# A nanobody against an MmcQ/YjbR family protein

The starting design is a 113-residue nanobody (VHH) that sits across the strands and an adjoining loop of an MmcQ/YjbR family DNA-binding protein from Pantoea. All structures and binding outcomes here are computer predictions, not measurements.

Target sequence: MTKTVTAILPGDVVQVINVDDKDDQANFRGDNGAVLSLPIVPYDVDGQQHHISIYSDDIPDERIKEAIRTGR

Starting nanobody: QVQLQESGGGLVQAGGSLRLSCAASGNTSSINWMGWYRQAPGKEREFVAAINRGGNPSYADSVKGRFTISRDNAKNTVYLQMNSLKPEDTAVYYCASIFSGYWGQGTQVTVSS

Predicted complex (target, then binder):
Amino acid sequence: MTKTVTAILPGDVVQVINVDDKDDQANFRGDNGAVLSLPIVPYDVDGQQHHISIYSDDIPDERIKEAIRTGR
Amino acid sequence: QVQLQESGGGLVQAGGSLRLSCAASGNTSSINWMGWYRQAPGKEREFVAAINRGGNPSYADSVKGRFTISRDNAKNTVYLQMNSLKPEDTAVYYCASIFSGYWGQGTQVTVSS
């Protein structure tokens, strides 16, 4: 089984990926080929559970919700 | 420049309760997401619960309805109330600043049958 993760990456770039349900880390490839590994955390929006990975602790809830709702 | 200190672990019988605390010190104004992970012997560490500065909690499916995460922003402290404990909850519980990468040293929780 897989789960959908909404990620906010450096440069405010949003990606939506599918990972194994049991994964607690998501991996993203940077421009130089390096892999960025970020925690996956459940996040409720409007009574629905989503999953997020964010590159920075200070991303506001409003931006996270926008990324989930729009994929951007 | 952030230190996390867990407390409240111990030995408890199945069906019992424990409350874990995680006090943050240092440059804590920058910490938004805090939470708990746990690791049982011979198993990989797993996510338990998280809460952000706005008080929005999230939980692993295995603990929903039994564990409650909360925080006191004035004290820079996060709490995990663990009710209806089961032997499979036995683990070292780690506090973390999830997206900033700071970790506590862990506190042992042992649930006997």

Residues are numbered sequentially along each chain, not by an antibody scheme.

In CDR3, I98 and F99 rest on the target's strand residues P39 and V41, and F99 also reaches target I54 and D57. That aspartate lies in a loop and forms hydrogen bonds with the binder's N32, W33 and S100. W33, in CDR1, also lies against target Y43, while framework F47 covers target V41 and P42. In CDR2, S58 meets target P42, and N52 and N56 hydrogen-bond to D61 on a target helix.

Each variant makes one substitution in the reference, meaning the best design so far, and is compared with it.

## CDR3 on the target's strands

The substitution F99→V in CDR3 gives much lower predicted affinity. The phenylalanine spans target P39, V41, I54 and D57, whereas with valine the nanobody cannot be placed reliably. Valine is hydrophobic too, but probably too short to bridge this surface. The starting design remains the reference.

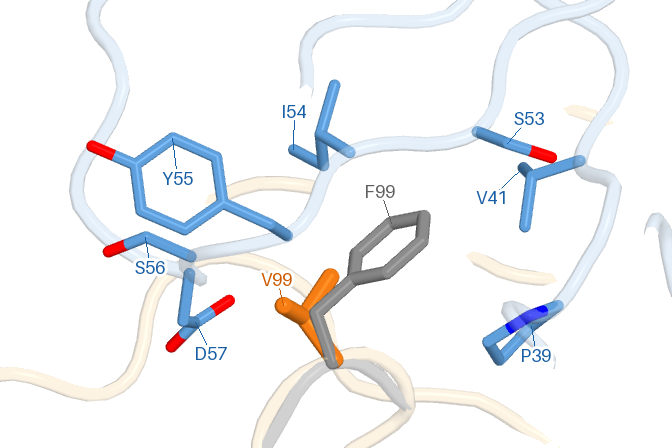
F99→V laid onto the reference pose, with the old side chain in gray, the new one in orange, and target residues including P39, V41, I54 and D57 in blue. Only one of the repeated predictions is pictured each time, with dashes for its possible hydrogen bonds; the discussion ignores those that don't recur across predictions.

## CDR2 and its surroundings

With P57→K in CDR2, predicted affinity is higher, and this variant becomes the reference. Proline and lysine both only graze target D44. The change appears next door, where binder N56 now rests on target Y43 and hydrogen-bonds to the backbone of target D44. Proline restricts backbone geometry, so replacing it may let the loop settle more comfortably.

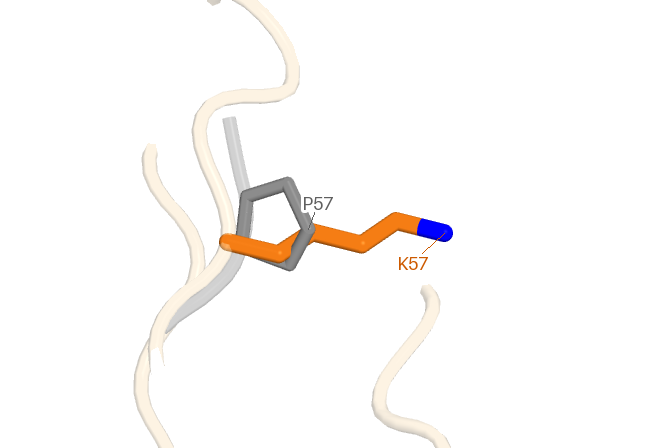
P57→K, with no target residue near enough to be drawn.

N52→L, also in CDR2, leaves predicted affinity about the same and is not kept. The hydrogen bond to target D61 gives way to faint contact with target Y43 and D61. Binder N56 loses its new contacts, while W33 gains one with target I54. These changes may offset each other, and none of the lost contacts appears indispensable.

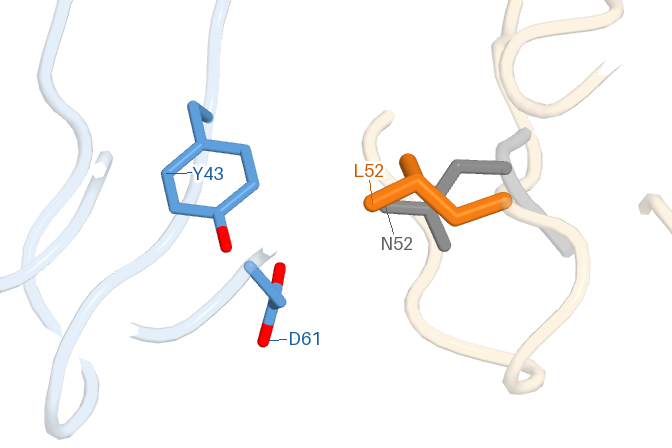
N52→L beside target Y43 and D61.

For Y59→L in CDR2, predicted affinity is far lower, so tyrosine stays. It only brushes target P42 and Q49, and leucine still brushes Q49. Elsewhere, however, binder W33 leaves target V41, binder K64 loses a hydrogen bond to target Q49, and binder N56 trades its bond to target D44 for one to D61. The ring may support the binding surface while making little contact itself.

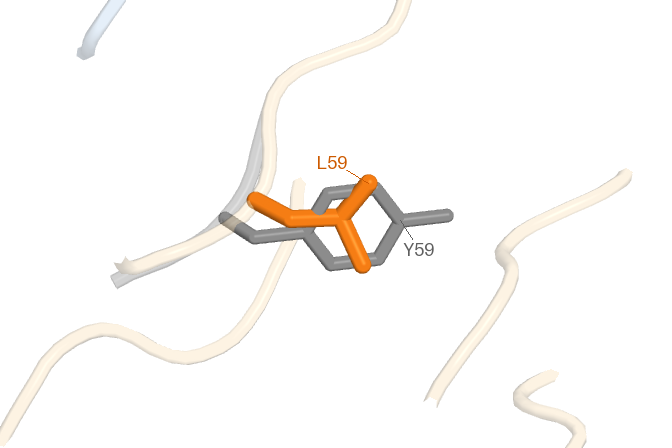
Y59→L, with no target residue within drawing range.

The CDR2 variant G54→L has much lower predicted affinity and is set aside. Glycine lies just within reach of target D61, and leucine yields no dependable model of the complex. So slight a contact does not explain the loss. The loop may need a backbone shape that glycine adopts easily, or may lack room for a large side chain.

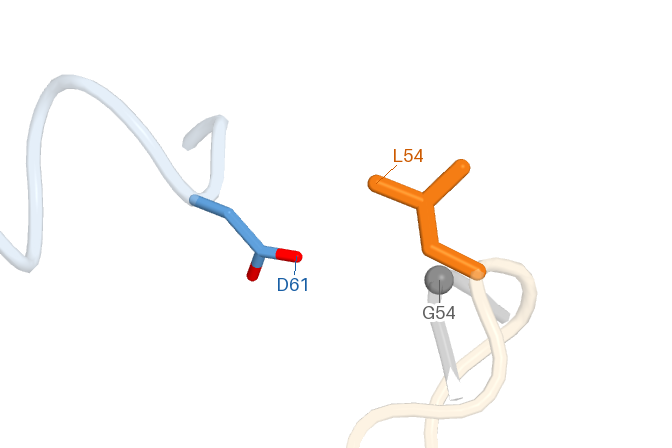
G54→L near target D61.

## The loops around target D57 and D61

S100→L in CDR3 raises predicted affinity and is carried forward alongside K57. Serine hydrogen-bonds to target D57, whereas leucine lies against it. A surface hydrogen bond competes with water and often yields little net benefit, so covering more of the target may be worth more here, even beside a charged residue.

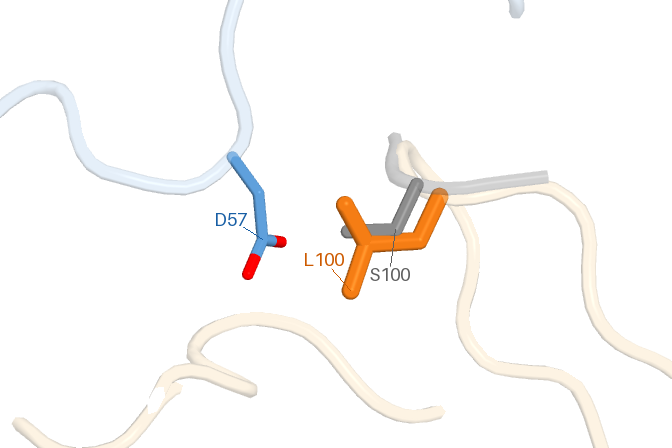
S100→L next to target D57.

When F99→L is made in this new reference, predicted affinity is far lower. The ring's contacts with target P39, V41, I54 and D57 give way to an uncertain binding arrangement, and F99 is retained. Leucine reaches farther than valine yet also falls well short, which suggests that the site favors a broad, flat aromatic group.

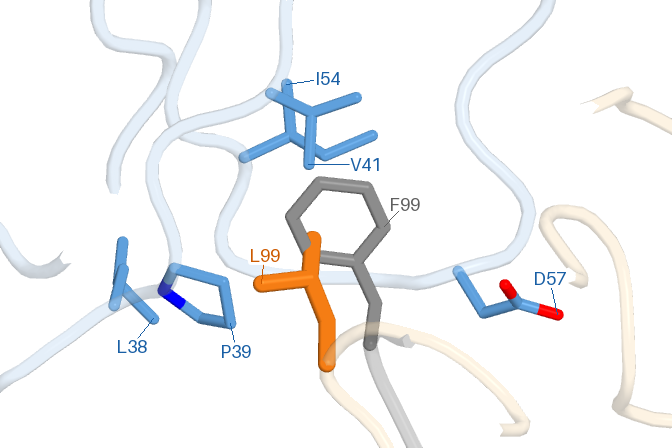
F99→L overlaid on the reference pose, among target L38, P39, V41, I54 and D57.

In CDR1, N32→H lowers predicted affinity and is not adopted. Asparagine rests on target D57 and hydrogen-bonds to it in reciprocal fashion, through its own backbone and to the aspartate's backbone. Histidine keeps the former bond but loses the latter. It adds contact with target D58, and binder W33 settles against target D57, but these gains apparently do not replace the missing bond.

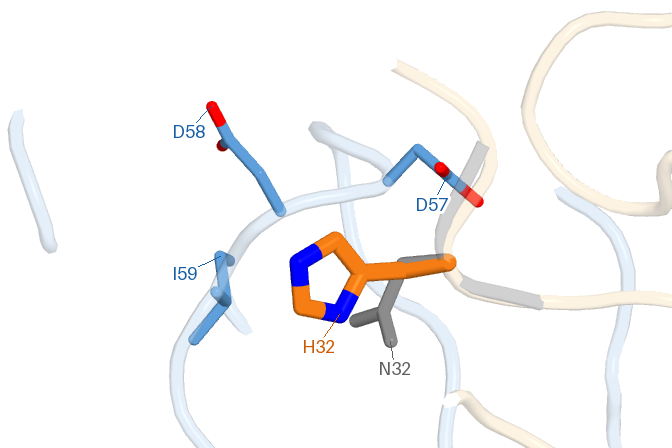
N32→H with target D57, D58 and I59.

Back in CDR2, N52→S gives lower predicted affinity, leaving the reference unchanged. Serine still hydrogen-bonds to target D61, but binder W33 loses contact with target I52. Since leucine gives up the bond at no clear cost, side-chain bulk may matter more at this position, perhaps by supporting W33.

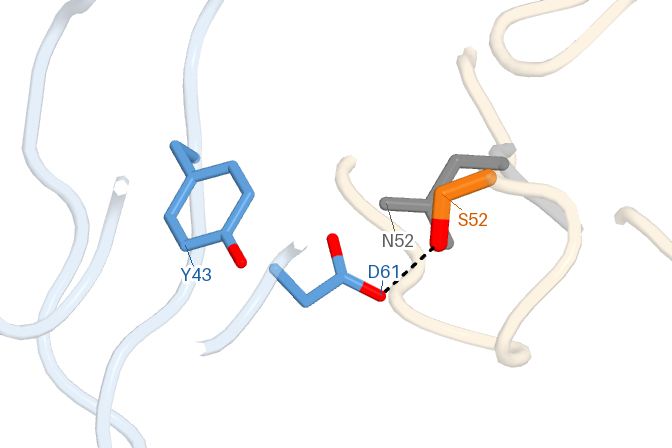
N52→S alongside target Y43 and D61.

After L100→R in CDR3, predicted affinity is essentially unchanged, and leucine stays. Arginine maintains the contact with target D57 and adds salt bridges to target D57 and D58. The cost of stripping water from charges and ordering a flexible side chain may cancel that attraction. Complementary charge does not guarantee a gain.

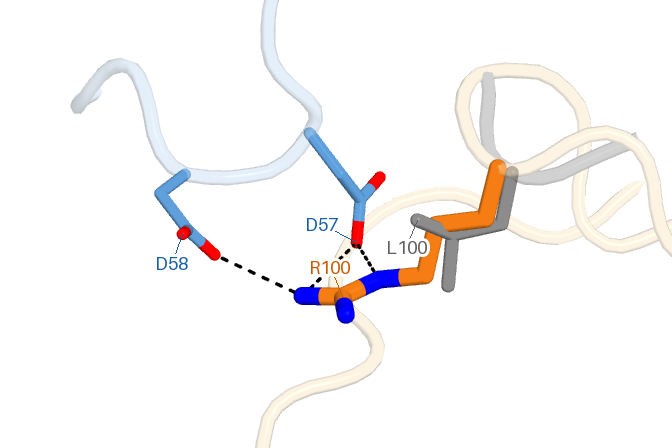
L100→R facing target D57 and D58.

W33→Y in CDR1 results in lower predicted affinity, so tryptophan is kept. Both residues lie against target Y43 and use their backbone to bond with target D57. Tyrosine, however, contacts target I54 in place of I52. The larger indole probably fills this hydrophobic part of the strands more completely.

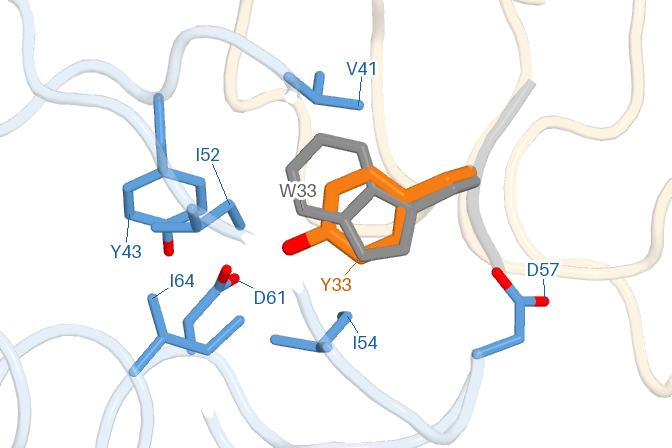
W33→Y amid target residues including V41, Y43, I52, I54 and D57.

The CDR1 substitution S30→A makes little difference to predicted affinity and is not retained. Serine only skims target D57, and alanine has no lasting contact with the target. The hydroxyl seems to contribute little at this edge of the interface.

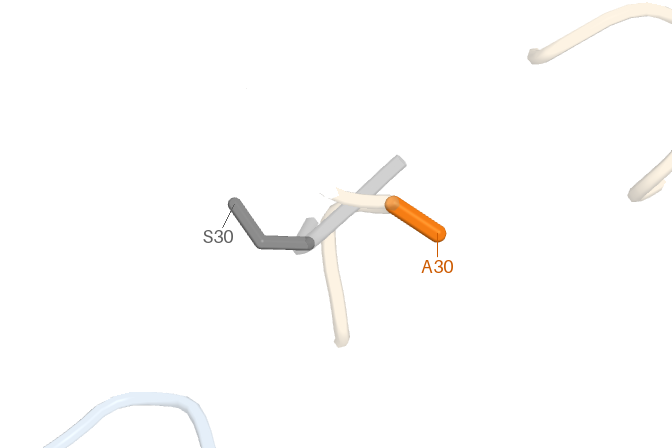
S30→A, with no target residue close enough to show.

## Across the strands and neighboring loops

With S58→K in CDR2, predicted affinity is much lower, and the reference stands. Serine sits against target P42 and hydrogen-bonds to its backbone, while the lysine variant has no well-defined position on the target. A long, charged side chain probably cannot fit where the two proteins approach so closely.

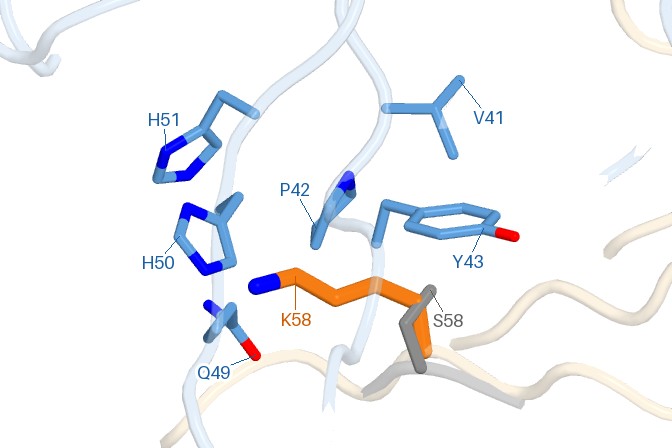
S58→K superimposed on the reference pose, near target residues including V41, P42, Y43 and Q49.

I98→K in CDR3 sharply lowers predicted affinity and is dropped. Isoleucine covers target P39 and V41. Lysine keeps P39 and forms a salt bridge with target D24, but lets go of V41. Contact with target I52 also passes from binder W33 to F99, and binder K64 loses its bond to target Q49. The ion pair appears a poor exchange for a snug hydrophobic fit.

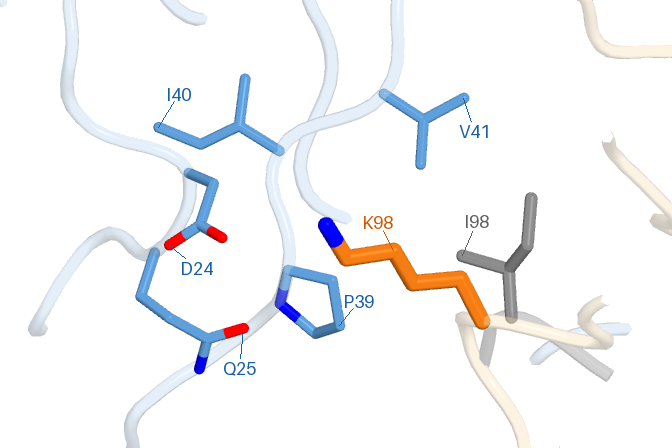
I98→K with target D24, Q25, P39, I40 and V41.

For N32→L in CDR1, predicted affinity is far lower, so asparagine remains. Its hydrogen bonding with target D57 is replaced by a complex that cannot be modelled with confidence. Leucine is similar in size, but its side chain cannot form hydrogen bonds. Together with the milder loss for histidine, this points to a need for precisely placed polar atoms.

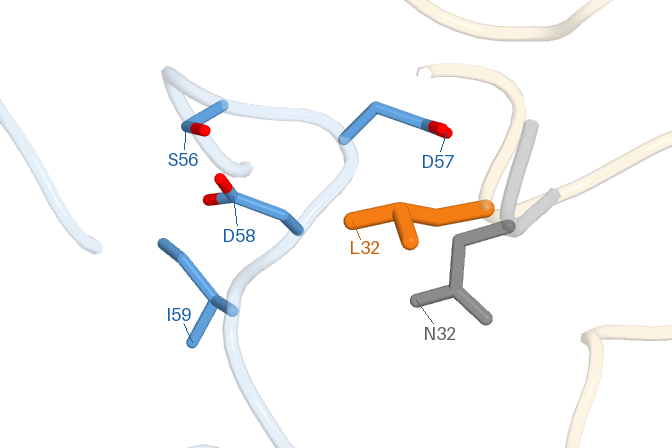
N32→L laid onto the reference pose beside target S56, D57, D58 and I59.

The variant Y59→V in CDR2 shows lower predicted affinity and is not carried forward. Tyrosine's marginal contact with target Q49 disappears, as does the hydrogen bond from binder K64 to that residue. An indirect role for the ring again seems plausible, although the direct contacts do not explain why valine costs less than leucine.

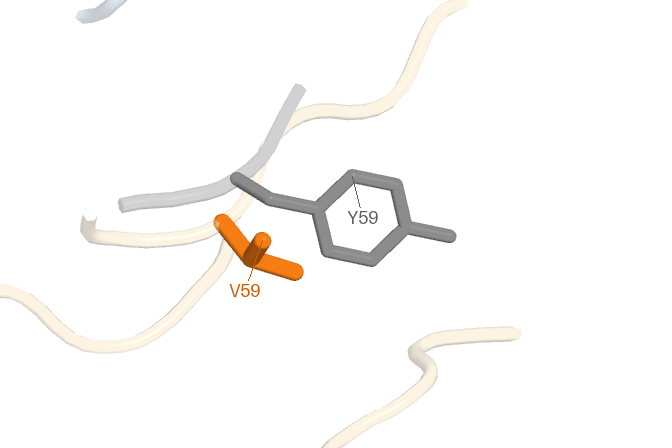
Y59→V, with no target residue near enough to appear.

S58→G in CDR2 gives higher predicted affinity and joins K57 and L100 in the reference. Glycine gives up the hydrogen bond to target P42 and only grazes P42 and Q49. Meanwhile, binder A50 comes to rest on target V41, and binder N56 on target D44. Removing the side chain may let CDR2 sit closer, which would also fit the result with lysine. The bond from binder K64 to target Q49 is lost here too, so its loss alone is unlikely to explain the earlier declines.

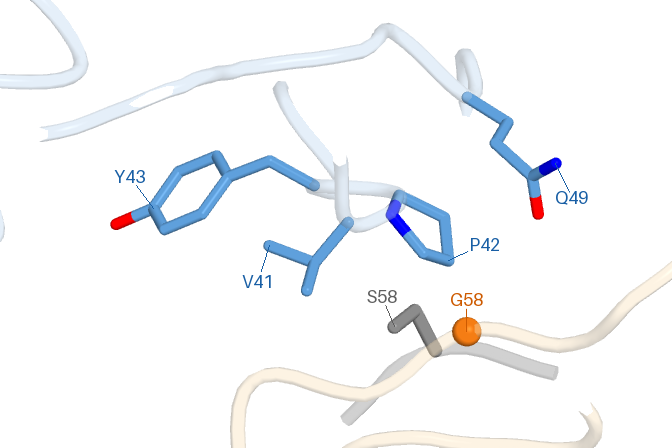
S58→G opposite target V41, P42, Y43 and Q49.

With S30→N in CDR1, predicted affinity stays about level, and serine is kept. Either residue makes only glancing contact with target D57. The backbone of binder Y59 gains a hydrogen bond to target Q49 without evident benefit. As with alanine, this peripheral position appears tolerant.

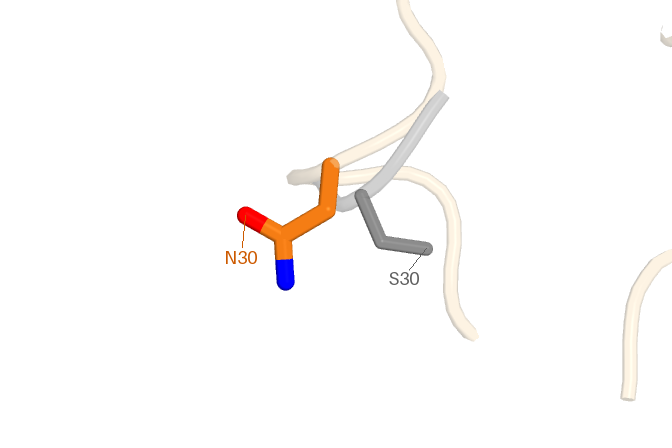
S30→N, with no target residue close enough to be included.

F99→Y in CDR3 yields much the same predicted affinity, so the reference keeps phenylalanine. Tyrosine preserves the contacts with target P39, V41, I54 and D57 and adds a hydrogen bond to the P39 backbone. The backbone of binder Y59 also bonds to target Q49. Set beside valine and leucine, this suggests that the aromatic ring does the work and the hydroxyl adds little.

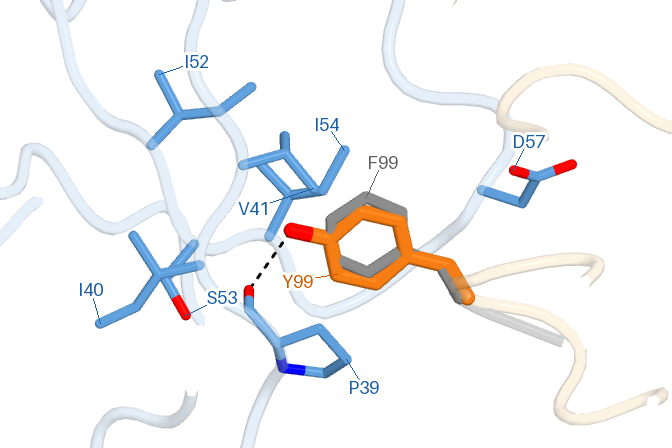
F99→Y among target residues including P39, V41, I54 and D57.

## The interface as a whole

The best design combines P57→K, S58→G and S100→L. Its predicted affinity is much higher than that of the starting design, and its interface is modelled with confidence.

Final nanobody: QVQLQESGGGLVQAGGSLRLSCAASGNTSSINWMGWYRQAPGKEREFVAAINRGGNKGYADSVKGRFTISRDNAKNTVYLQMNSLKPEDTAVYYCASIFLGYWGQGTQVTVSS

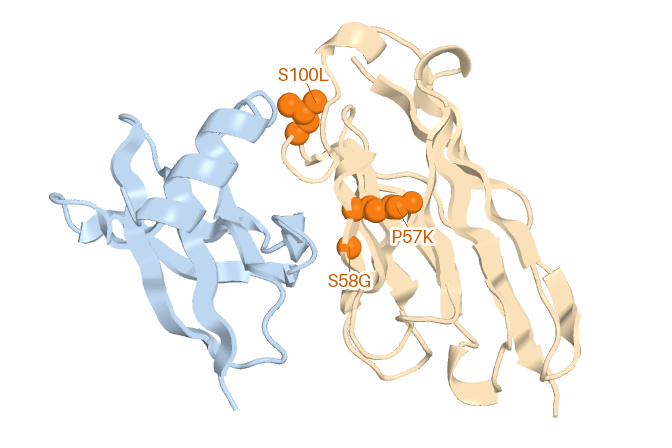
The final complex, with the target in pale blue, the binder in pale orange and the side chains that differ from the start as orange spheres.

The predictions favor a hydrophobic center over the target's strands. Binder position 99 calls for an aromatic ring, phenylalanine or tyrosine, across target P39, V41 and I54. Beside it, isoleucine suits position 98, and tryptophan at 33 covers target V41, Y43 and I52. Framework F47 contacts target D24 and P42 in the final model, but its preferences are untested.

Around target D57, the favored pairing is asparagine at binder position 32 for hydrogen bonding and a larger side chain at 100 to lie against the aspartate, with leucine and arginine about equal. In CDR2, the predictions prefer glycine at 54 and 58, lysine over proline at 57, tyrosine at 59, and asparagine or leucine over serine at 52. Binder position 30 accepts serine, alanine or asparagine.

The changes to avoid, by these predictions, are aliphatic replacements for the binder's rings at 59 and 99, tyrosine at 33, leucine or histidine at 32, bulky residues at 54 or 58, and lysine at 98. Overall, predicted affinity for this target responds more to close fit than to added hydrogen bonds or salt bridges.